Target, thiosulfate sulfurtransferase GlpE from the Bacteroidota/Chlorobiota group: MKKSPVHCRNFITVFKRKRIYTSFMILNSLYLIFIFSGCDYFFPPLSGENLPVEEASNFILKNRDNKDVVLLDIRTKREFDSVKIEGSVNLDFTMPDFPEMVSKLDKEKRYIIIDQNGIKGAMAAELLKEERFTKVHFISGGIESWIKNNLPVQK

Starting binder, a nanobody (VHH): QVQLVEYGGGSVQAGGYLRLSCVASGSTISDYLLGWYRQAPGKERELVASIILGGYLIYADSVKGRFTISRDNAKNTVYLQMNSLKPEDTAVYYCAAADVYDSSLDYWGQGTQVTVSS

In silico complex, binder last:
Amino acid sequence: MKKSPVHCRNFITVFKRKRIYTSFMILNSLYLIFIFSGCDYFFPPLSGENLPVEEASNFILKNRDNKDVVLLDIRTKREFDSVKIEGSVNLDFTMPDFPEMVSKLDKEKRYIIIDQNGIKGAMAAELLKEERFTKVHFISGGIESWIKNNLPVQK
Amino acid sequence: QVQLVEYGGGSVQAGGYLRLSCVASGSTISDYLLGWYRQAPGKERELVASIILGGYLIYADSVKGRFTISRDNAKNTVYLQMNSLKPEDTAVYYCAAADVYDSSLDYWGQGTQVTVSS
Repeated sequence: MKKSPVHCRNFITVFKRKRIYTSFMILNSLYLIFIFSGCDYFFPPLSGENLPVEEASNFILKNRDNKDVVLLDIRTKREFDSVKIEGSVNLDFTMPDFPEMVSKLDKEKRYIIIDQNGIKGAMAAELLKEERFTKVHFISGGIESWIKNNLPVQK
Repeated sequence: QVQLVEYGGGSVQAGGYLRLSCVASGSTISDYLLGWYRQAPGKERELVASIILGGYLIYADSVKGRFTISRDNAKNTVYLQMNSLKPEDTAVYYCAAADVYDSSLDYWGQGTQVTVSS
């Protein structure tokens, strides 16, 4: 299954529609079983805030066309321009305007933070959580781990 | 080149306190983003507390109100005061220093064990 994680709550709500529920009891039974037992098995949630690099790469590949997933590279512009993960955008964590730029981000999206080695990534992830972002992750070991695992980069 | 050495780890009963110190050499800590991290057996290393640009302090939710990060630039030292300790605070605690402008200049200490018994 190559699809993005699916929110199970909507399927549960759909199953409880009165007209469909009463009219299709065999179909509703199969649909209900699928809703209650299936969503997390098909599309498991990410393991946590600190993503192992292989989990991060698999998720990024599956979501490369998903506008609700943002690859946020918090390294300096110079570091970003020299090597980056394809599709990432740069927001330098050390610049004075970082808090202002964070305030303009869509907090409902999922952010995968990319730093050099995971140190600043953990700091940035916690800062975004304090700013009410709810889907925040960073790549364990940063772009160094990405490169060490022979994952693709863009120069 | 910066070297970081942690002190002050040990064993305490739940509800107790410890103060960790991280002494830096080779450069001044005023040029770095500073953090305390911890790693419990079988878990990923996690941020506990940090001092970032402008002296802004960040704490993990699990330690807010109990732990305090601070620094003494004259002693080139970062502290973590840990109060109201819980068994779930048991971990190896690491000091880290991240260069503000050059990510290749990031450093870790060797770690110090903190054990909180119930």

The site centred on a helical stretch of the target, where nonpolar Ile119, Met123 and Leu127 lay among Lys120 and the acidic Glu126, Glu130 and Glu131. Target Glu79, Phe93, Thr94, Gln116 and Asn117 extended this surface. Residues are numbered sequentially along each chain, without an antibody numbering scheme.

At each step, a script edited the incumbent, meaning the best design so far. All structures and effects on binding were predicted computationally, and none was measured in a laboratory.

## Step 1: Tyr59→His

Binder Tyr59, in CDR2, only grazed target Glu126 and Glu130. With histidine there, predicted affinity was essentially unchanged, and the starting design remained the incumbent. His59 was just as peripheral, which probably explained the indifference.

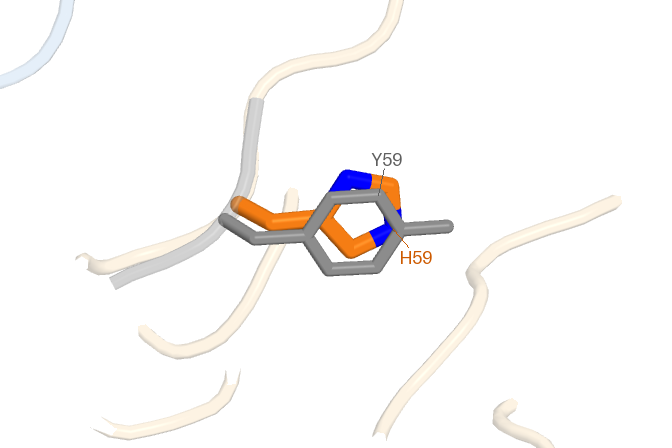
Tyr59→His, with the old side chain gray and the new one orange; target residues, blue in close-ups, are too distant to appear here. The close-ups each come from a single predicted structure, whose polar contacts are dashed; the discussion ignores those that don't recur across predictions.

## Step 2: Ser103→Gly

In CDR3, Ser103 hydrogen-bonded to target Glu79 and rested against Gln116. Its replacement by glycine was computed to be unfavorable and was dropped. Gly103 bonded to Glu79 through its backbone, but the Gln116 contact disappeared, as did a bond from binder Tyr56 to target Glu130. Lost contacts and a more flexible loop may both have contributed.

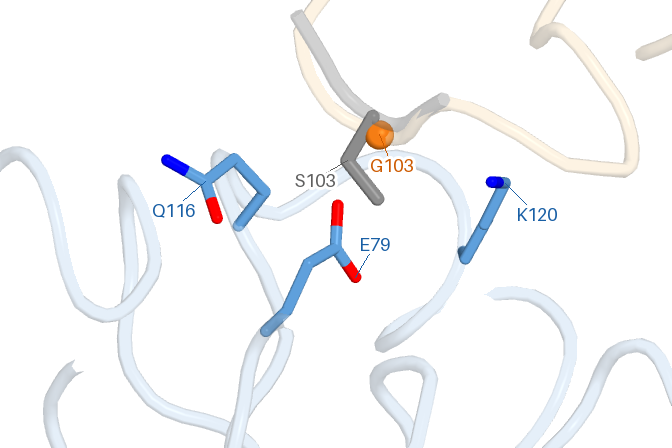
Ser103→Gly with target Glu79, Gln116 and Lys120.

## Step 3: Ile52→Leu and Val100→Leu

Ile52 of CDR2 lay against target Phe93 and Met123, and Val100 of CDR3 against target Thr94. Predicted affinity rose when both became leucine, and this design became the incumbent.

Leu52 kept the same partners, while Leu100 only brushed target Thr94 and Lys120. Binder Ile58 traded target Leu127 for Met123, and binder Ala96 reached target Ile119. The nonpolar surfaces may have fitted together better, but neither edit could be credited alone.

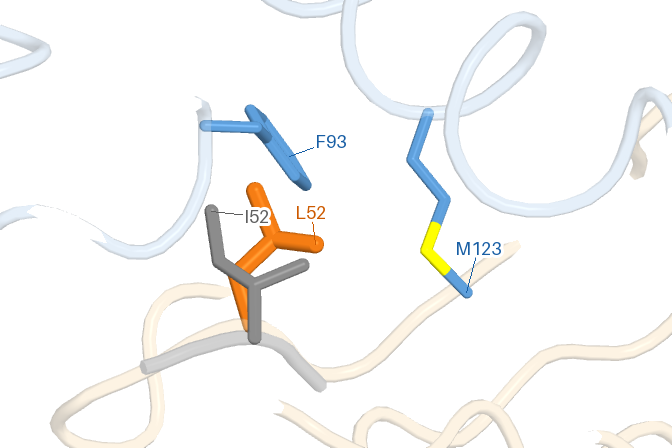
Ile52→Leu with target Phe93 and Met123.

## Step 4: Leu33→Phe

Leu33, in CDR1, nestled against target Phe93, Lys120 and Met123. Phenylalanine was predicted to destabilize the complex, so leucine stayed. The ring kept those partners and added target Thr94, but binder Ala96 lost touch with target Ile119. Its rigid bulk may have disturbed the fit elsewhere.

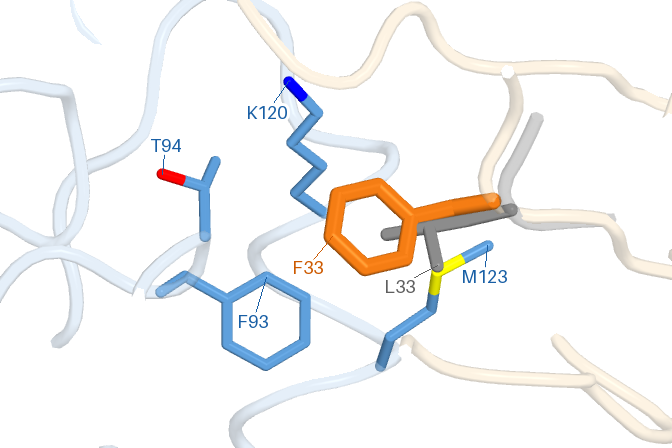
Leu33→Phe with target Phe93, Thr94, Lys120 and Met123.

## Step 5: Leu33→Phe and Asp106→His

The same edit of Leu33 was paired with one at CDR3 Asp106, which hydrogen-bonded to target Asn117 and touched Ile119. The variant was expected to be a weaker binder than the incumbent and was discarded.

Phe33 again added target Thr94, and His106 preserved both of the aspartate's interactions. The Ala96 contact was lost once more, along with a backbone hydrogen bond from binder Arg45 to target Asn50. Since Phe33 alone had been unfavorable, the histidine's effect remained unclear.

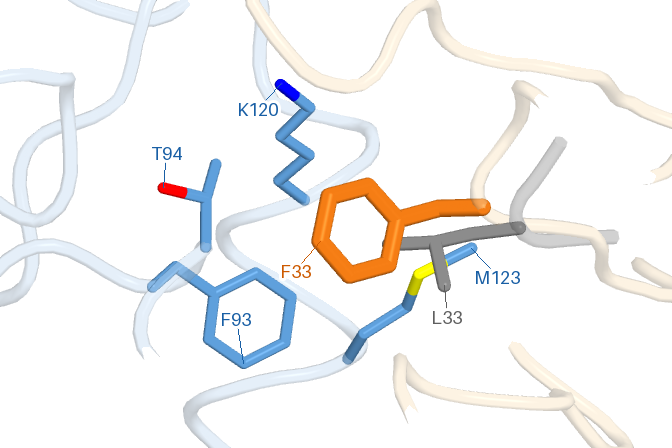
Leu33→Phe in the paired variant, with target Phe93, Thr94, Lys120 and Met123.

## Step 6: Ile58→Phe

Ile58 of CDR2 lay along target Met123, Glu126 and Glu130. Predicted affinity fell sharply with phenylalanine, and the incumbent stood. Phe58 retained only Glu126, and binder Leu52 parted from target Phe93. The ring probably could not settle against the helix as the smaller, branched side chain had.

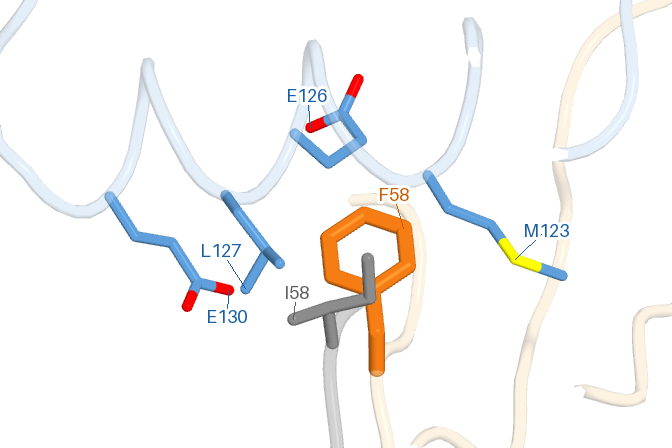
Ile58→Phe with target Met123, Glu126, Leu127 and Glu130.

## Step 7: Leu100→Ser

Binder Leu100 made only glancing contact with target Thr94 and Lys120. The change to serine was computed to be unfavorable and was not kept. Ser100 nevertheless sat against Thr94 and formed a backbone hydrogen bond to it, so the contacts did not explain the result.

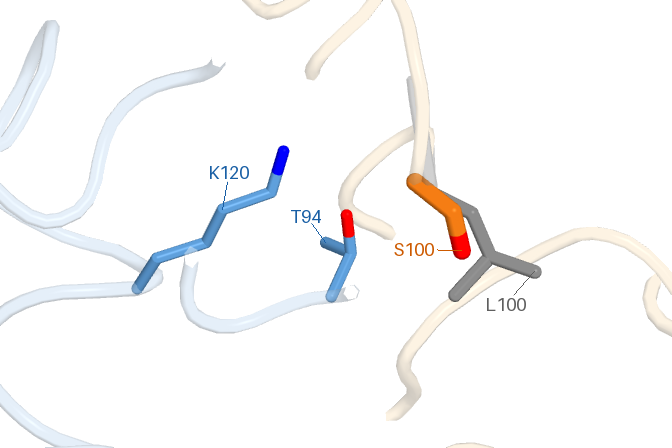
Leu100→Ser with target Thr94 and Lys120.

## Step 8: Leu33→Met

Methionine replaced binder Leu33 against target Phe93, Lys120 and Met123. The edit was computed to be roughly neutral, and leucine was retained. Met33 held the same partners, while binder Leu100 gained a backbone hydrogen bond to target Thr94. A flexible nonpolar chain of similar size apparently fitted where the ring had not.

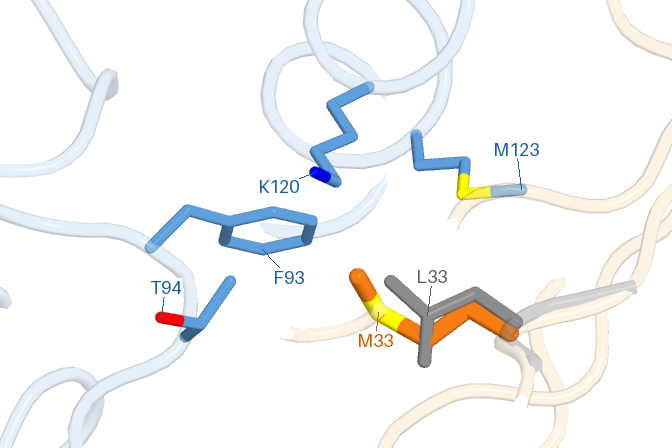
Leu33→Met with target Phe93, Thr94, Lys120 and Met123.

## Step 9: Ala98→Tyr

Ala98, in CDR3, sat against target Lys120. Tyrosine was predicted to destabilize the complex severely and was rejected. The variant could not be placed reliably on the target, leaving its contacts unknown. A space suited to a methyl group plausibly had no room for an aromatic ring.

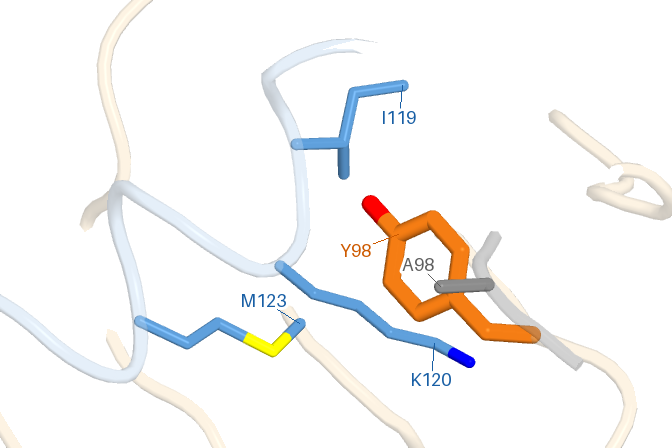
Ala98→Tyr with target Ile119, Lys120 and Met123.

## Step 10: Leu33→Ala and Tyr59→Thr

Binder Leu33 bridged target Phe93, Lys120 and Met123, whereas binder Tyr59 scarcely reached target Glu126 and Glu130. Shrinking both lowered predicted affinity, and neither edit was carried forward.

Ala33 touched only Met123. Thr59 gained a backbone hydrogen bond to Glu130, but binder Arg45 and Tyr56 lost their hydrogen bonds to the target, and binder Ile58 shifted from Met123 to Leu127. A gap at position 33 was a likely cause, although the edits were not separated.

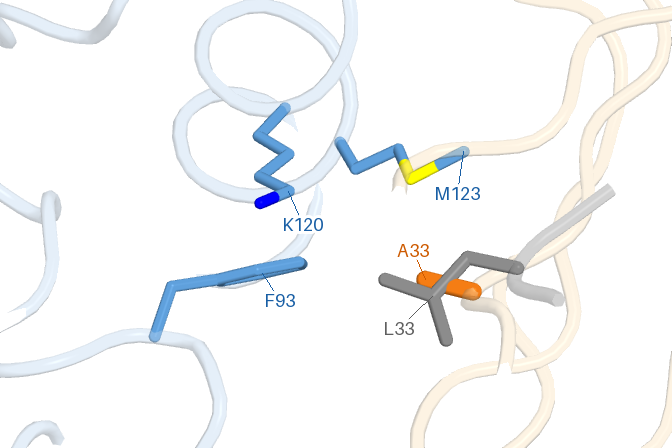
Leu33→Ala with target Phe93, Lys120 and Met123.

## Step 11: Tyr56→Arg

Tyr56 of CDR2 leaned on target Leu127 and hydrogen-bonded to Glu130. Arginine was predicted to stabilize the complex and entered the incumbent.

Arg56 kept the Leu127 contact and formed salt bridges with target Glu130 and Glu131. Binder Leu52 also reached Leu127 and binder Tyr59 made a backbone bond to Glu130, though Ala96 slipped off target Ile119. Arginine probably suited this spot because its aliphatic stem could cover the leucine while its positive tip met the acidic patch.

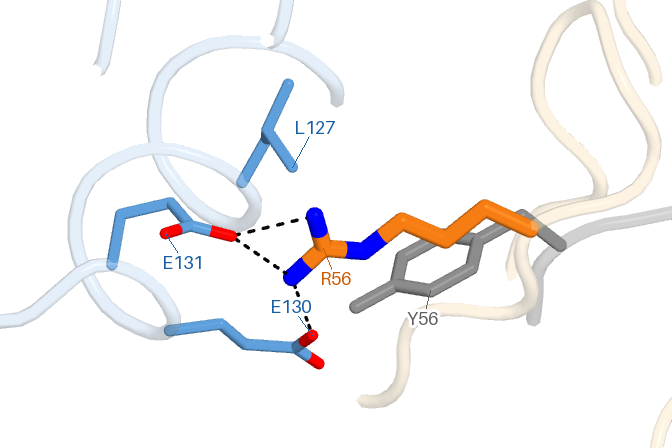
Tyr56→Arg with target Leu127, Glu130 and Glu131.

## Step 12: Leu100→Tyr

In this incumbent, binder Leu100 rested on target Thr94. The tyrosine variant was expected to be a weaker binder and was set aside. Tyr100 kept Thr94 and added a backbone hydrogen bond to target Lys120, while binder Leu52 lost target Leu127. As with serine, an added bond brought no benefit, perhaps because the position preferred a wholly nonpolar side chain.

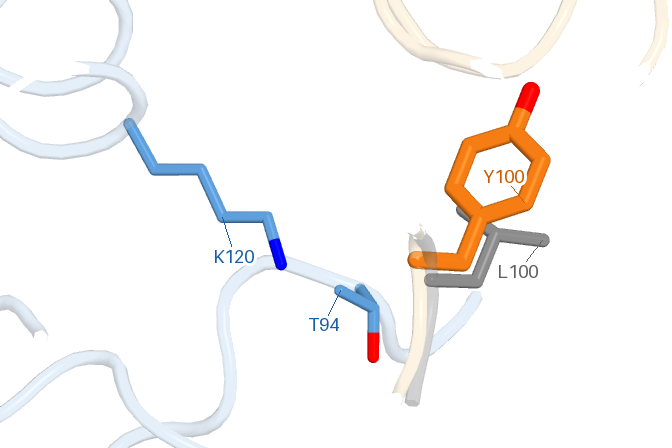
Leu100→Tyr with target Thr94 and Lys120.

## Step 13: Asp99→His

Asp99, in CDR3, engaged target Lys120 through a backbone hydrogen bond. Predicted affinity rose with histidine, and the edit was carried forward. His99 made the same bond, but binder Tyr37, Ala96 and Ala98 all gained packing against target Ile119. The benefit therefore seemed indirect, possibly reflecting a loop shape that seated this isoleucine more snugly.

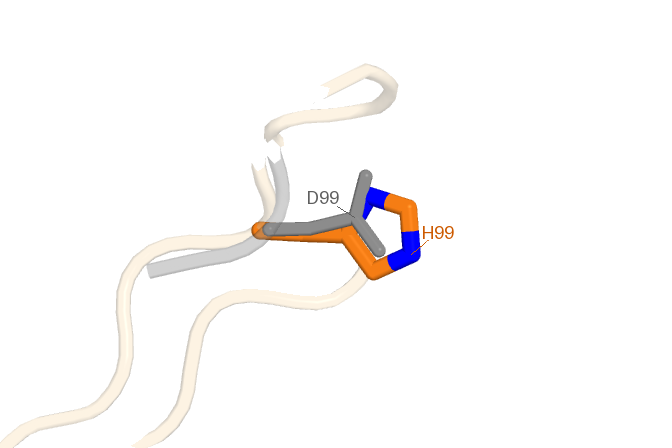
Asp99→His, with no target residue near enough to be drawn.

## Step 14: Leu53→Thr

Leu53 of CDR2 contacted target Thr94. Threonine left predicted affinity about level, and the incumbent was unchanged. Thr53 merely skimmed target Phe93 and Thr94, suggesting that the leucine's contact had contributed little.

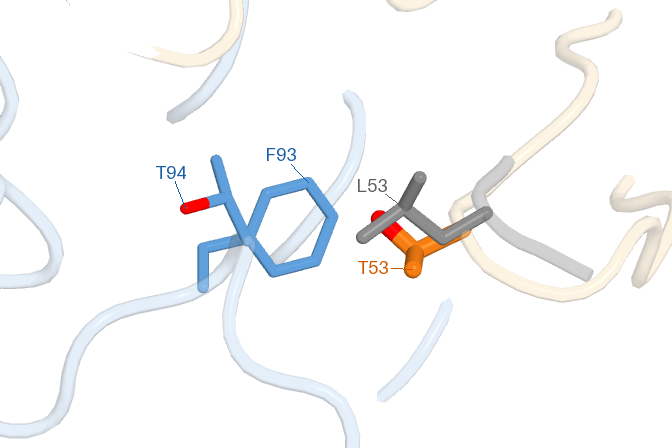
Leu53→Thr with target Phe93 and Thr94.

## Step 15: Asp102→Tyr and Asp106→Met

Within CDR3, Asp102 hardly touched target Glu79, while Asp106 bonded to target Asn117 and lay against Ile119. Together the edits were computed to be strongly unfavorable, and both aspartates stayed.

Tyr102 remained marginal, and Met106 kept Ile119 but lost the Asn117 bond. Binder Leu100 gained a backbone bond to target Lys120, yet binder Ala96 and Ala98 left Ile119, and binder Leu47 left target Glu126. Losing the polar anchor at 106 was a plausible cause, though a cost from Tyr102 could not be excluded.

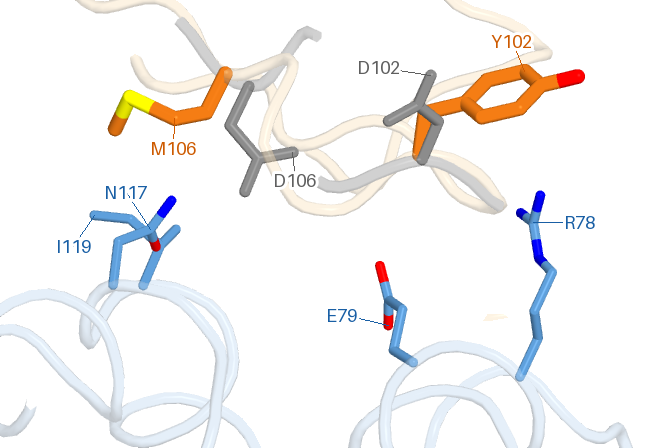
Asp102→Tyr and Asp106→Met with target Arg78, Glu79, Asn117 and Ile119.

## Step 16: Ala98→Asp

Binder Ala98 now touched both Ile119 and Lys120 of the target. With aspartate, predicted affinity fell steeply, and alanine was kept.

Asp98 held both contacts and formed a salt bridge with Lys120, and binder Asp61 gained another with target Lys129. However, binder Tyr37 lost its hydrogen bond to the Ile119 backbone, and binder Leu33 and Leu47 lost target Lys120 and Glu126, respectively. Crowding, together with the cost of stripping water from a charge, probably outweighed the new ion pairs.

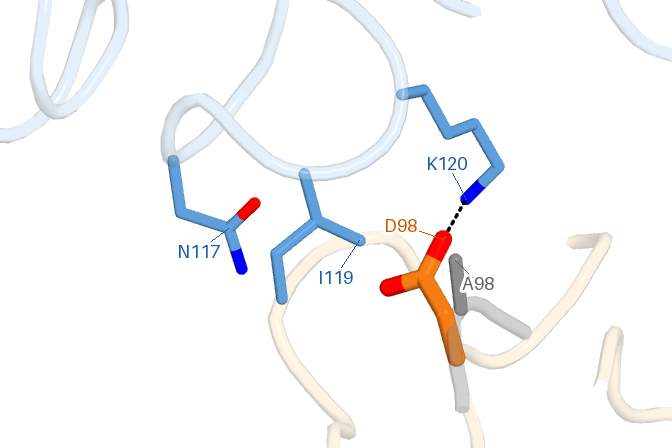
Ala98→Asp with target Asn117, Ile119 and Lys120.

## The final design and what the target favored

The best design combined Ile52→Leu, Tyr56→Arg, Asp99→His and Val100→Leu. It was expected to be a much stronger binder than the starting nanobody, and its interface was predicted with confidence.

Final sequence: QVQLVEYGGGSVQAGGYLRLSCVASGSTISDYLLGWYRQAPGKERELVASILLGGRLIYADSVKGRFTISRDNAKNTVYLQMNSLKPEDTAVYYCAAAHLYDSSLDYWGQGTQVTVSS

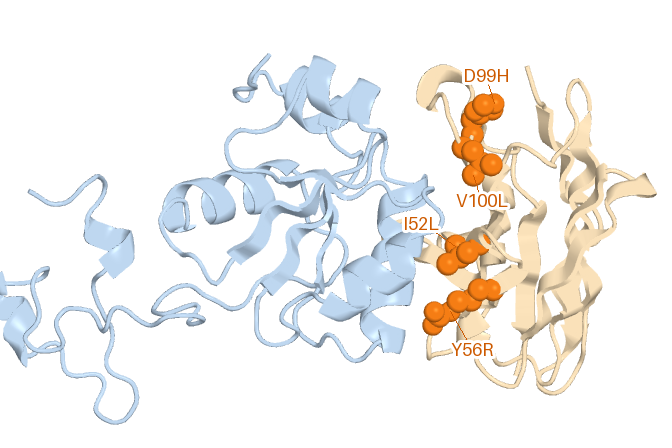
The final complex, with the target pale blue, the binder pale orange and the side chains that differ from the start as orange spheres.

The predictions favored medium-sized nonpolar side chains around target Phe93 and Met123: leucine or methionine at binder position 33, isoleucine at 58, and leucine at 52, which was tested only together with Leu100. Beside target Leu127, Glu130 and Glu131, they favored arginine at 56. Around target Ile119 and Lys120, the preferred binder had a small Ala98 and histidine at 99, supported by the unedited framework residues Tyr37 and Trp108. Binder Ser103 and Asp106 supplied hydrogen bonds to target Glu79 and Asn117, while positions 53 and 59 each tolerated a substitution.

The predictions argued against aromatic rings at binder positions 33, 58 and 98, aspartate at 98, serine or tyrosine at 100, and glycine at 103. An extra hydrogen bond or salt bridge was not enough in itself, and seemed to help only when the surrounding packing largely survived.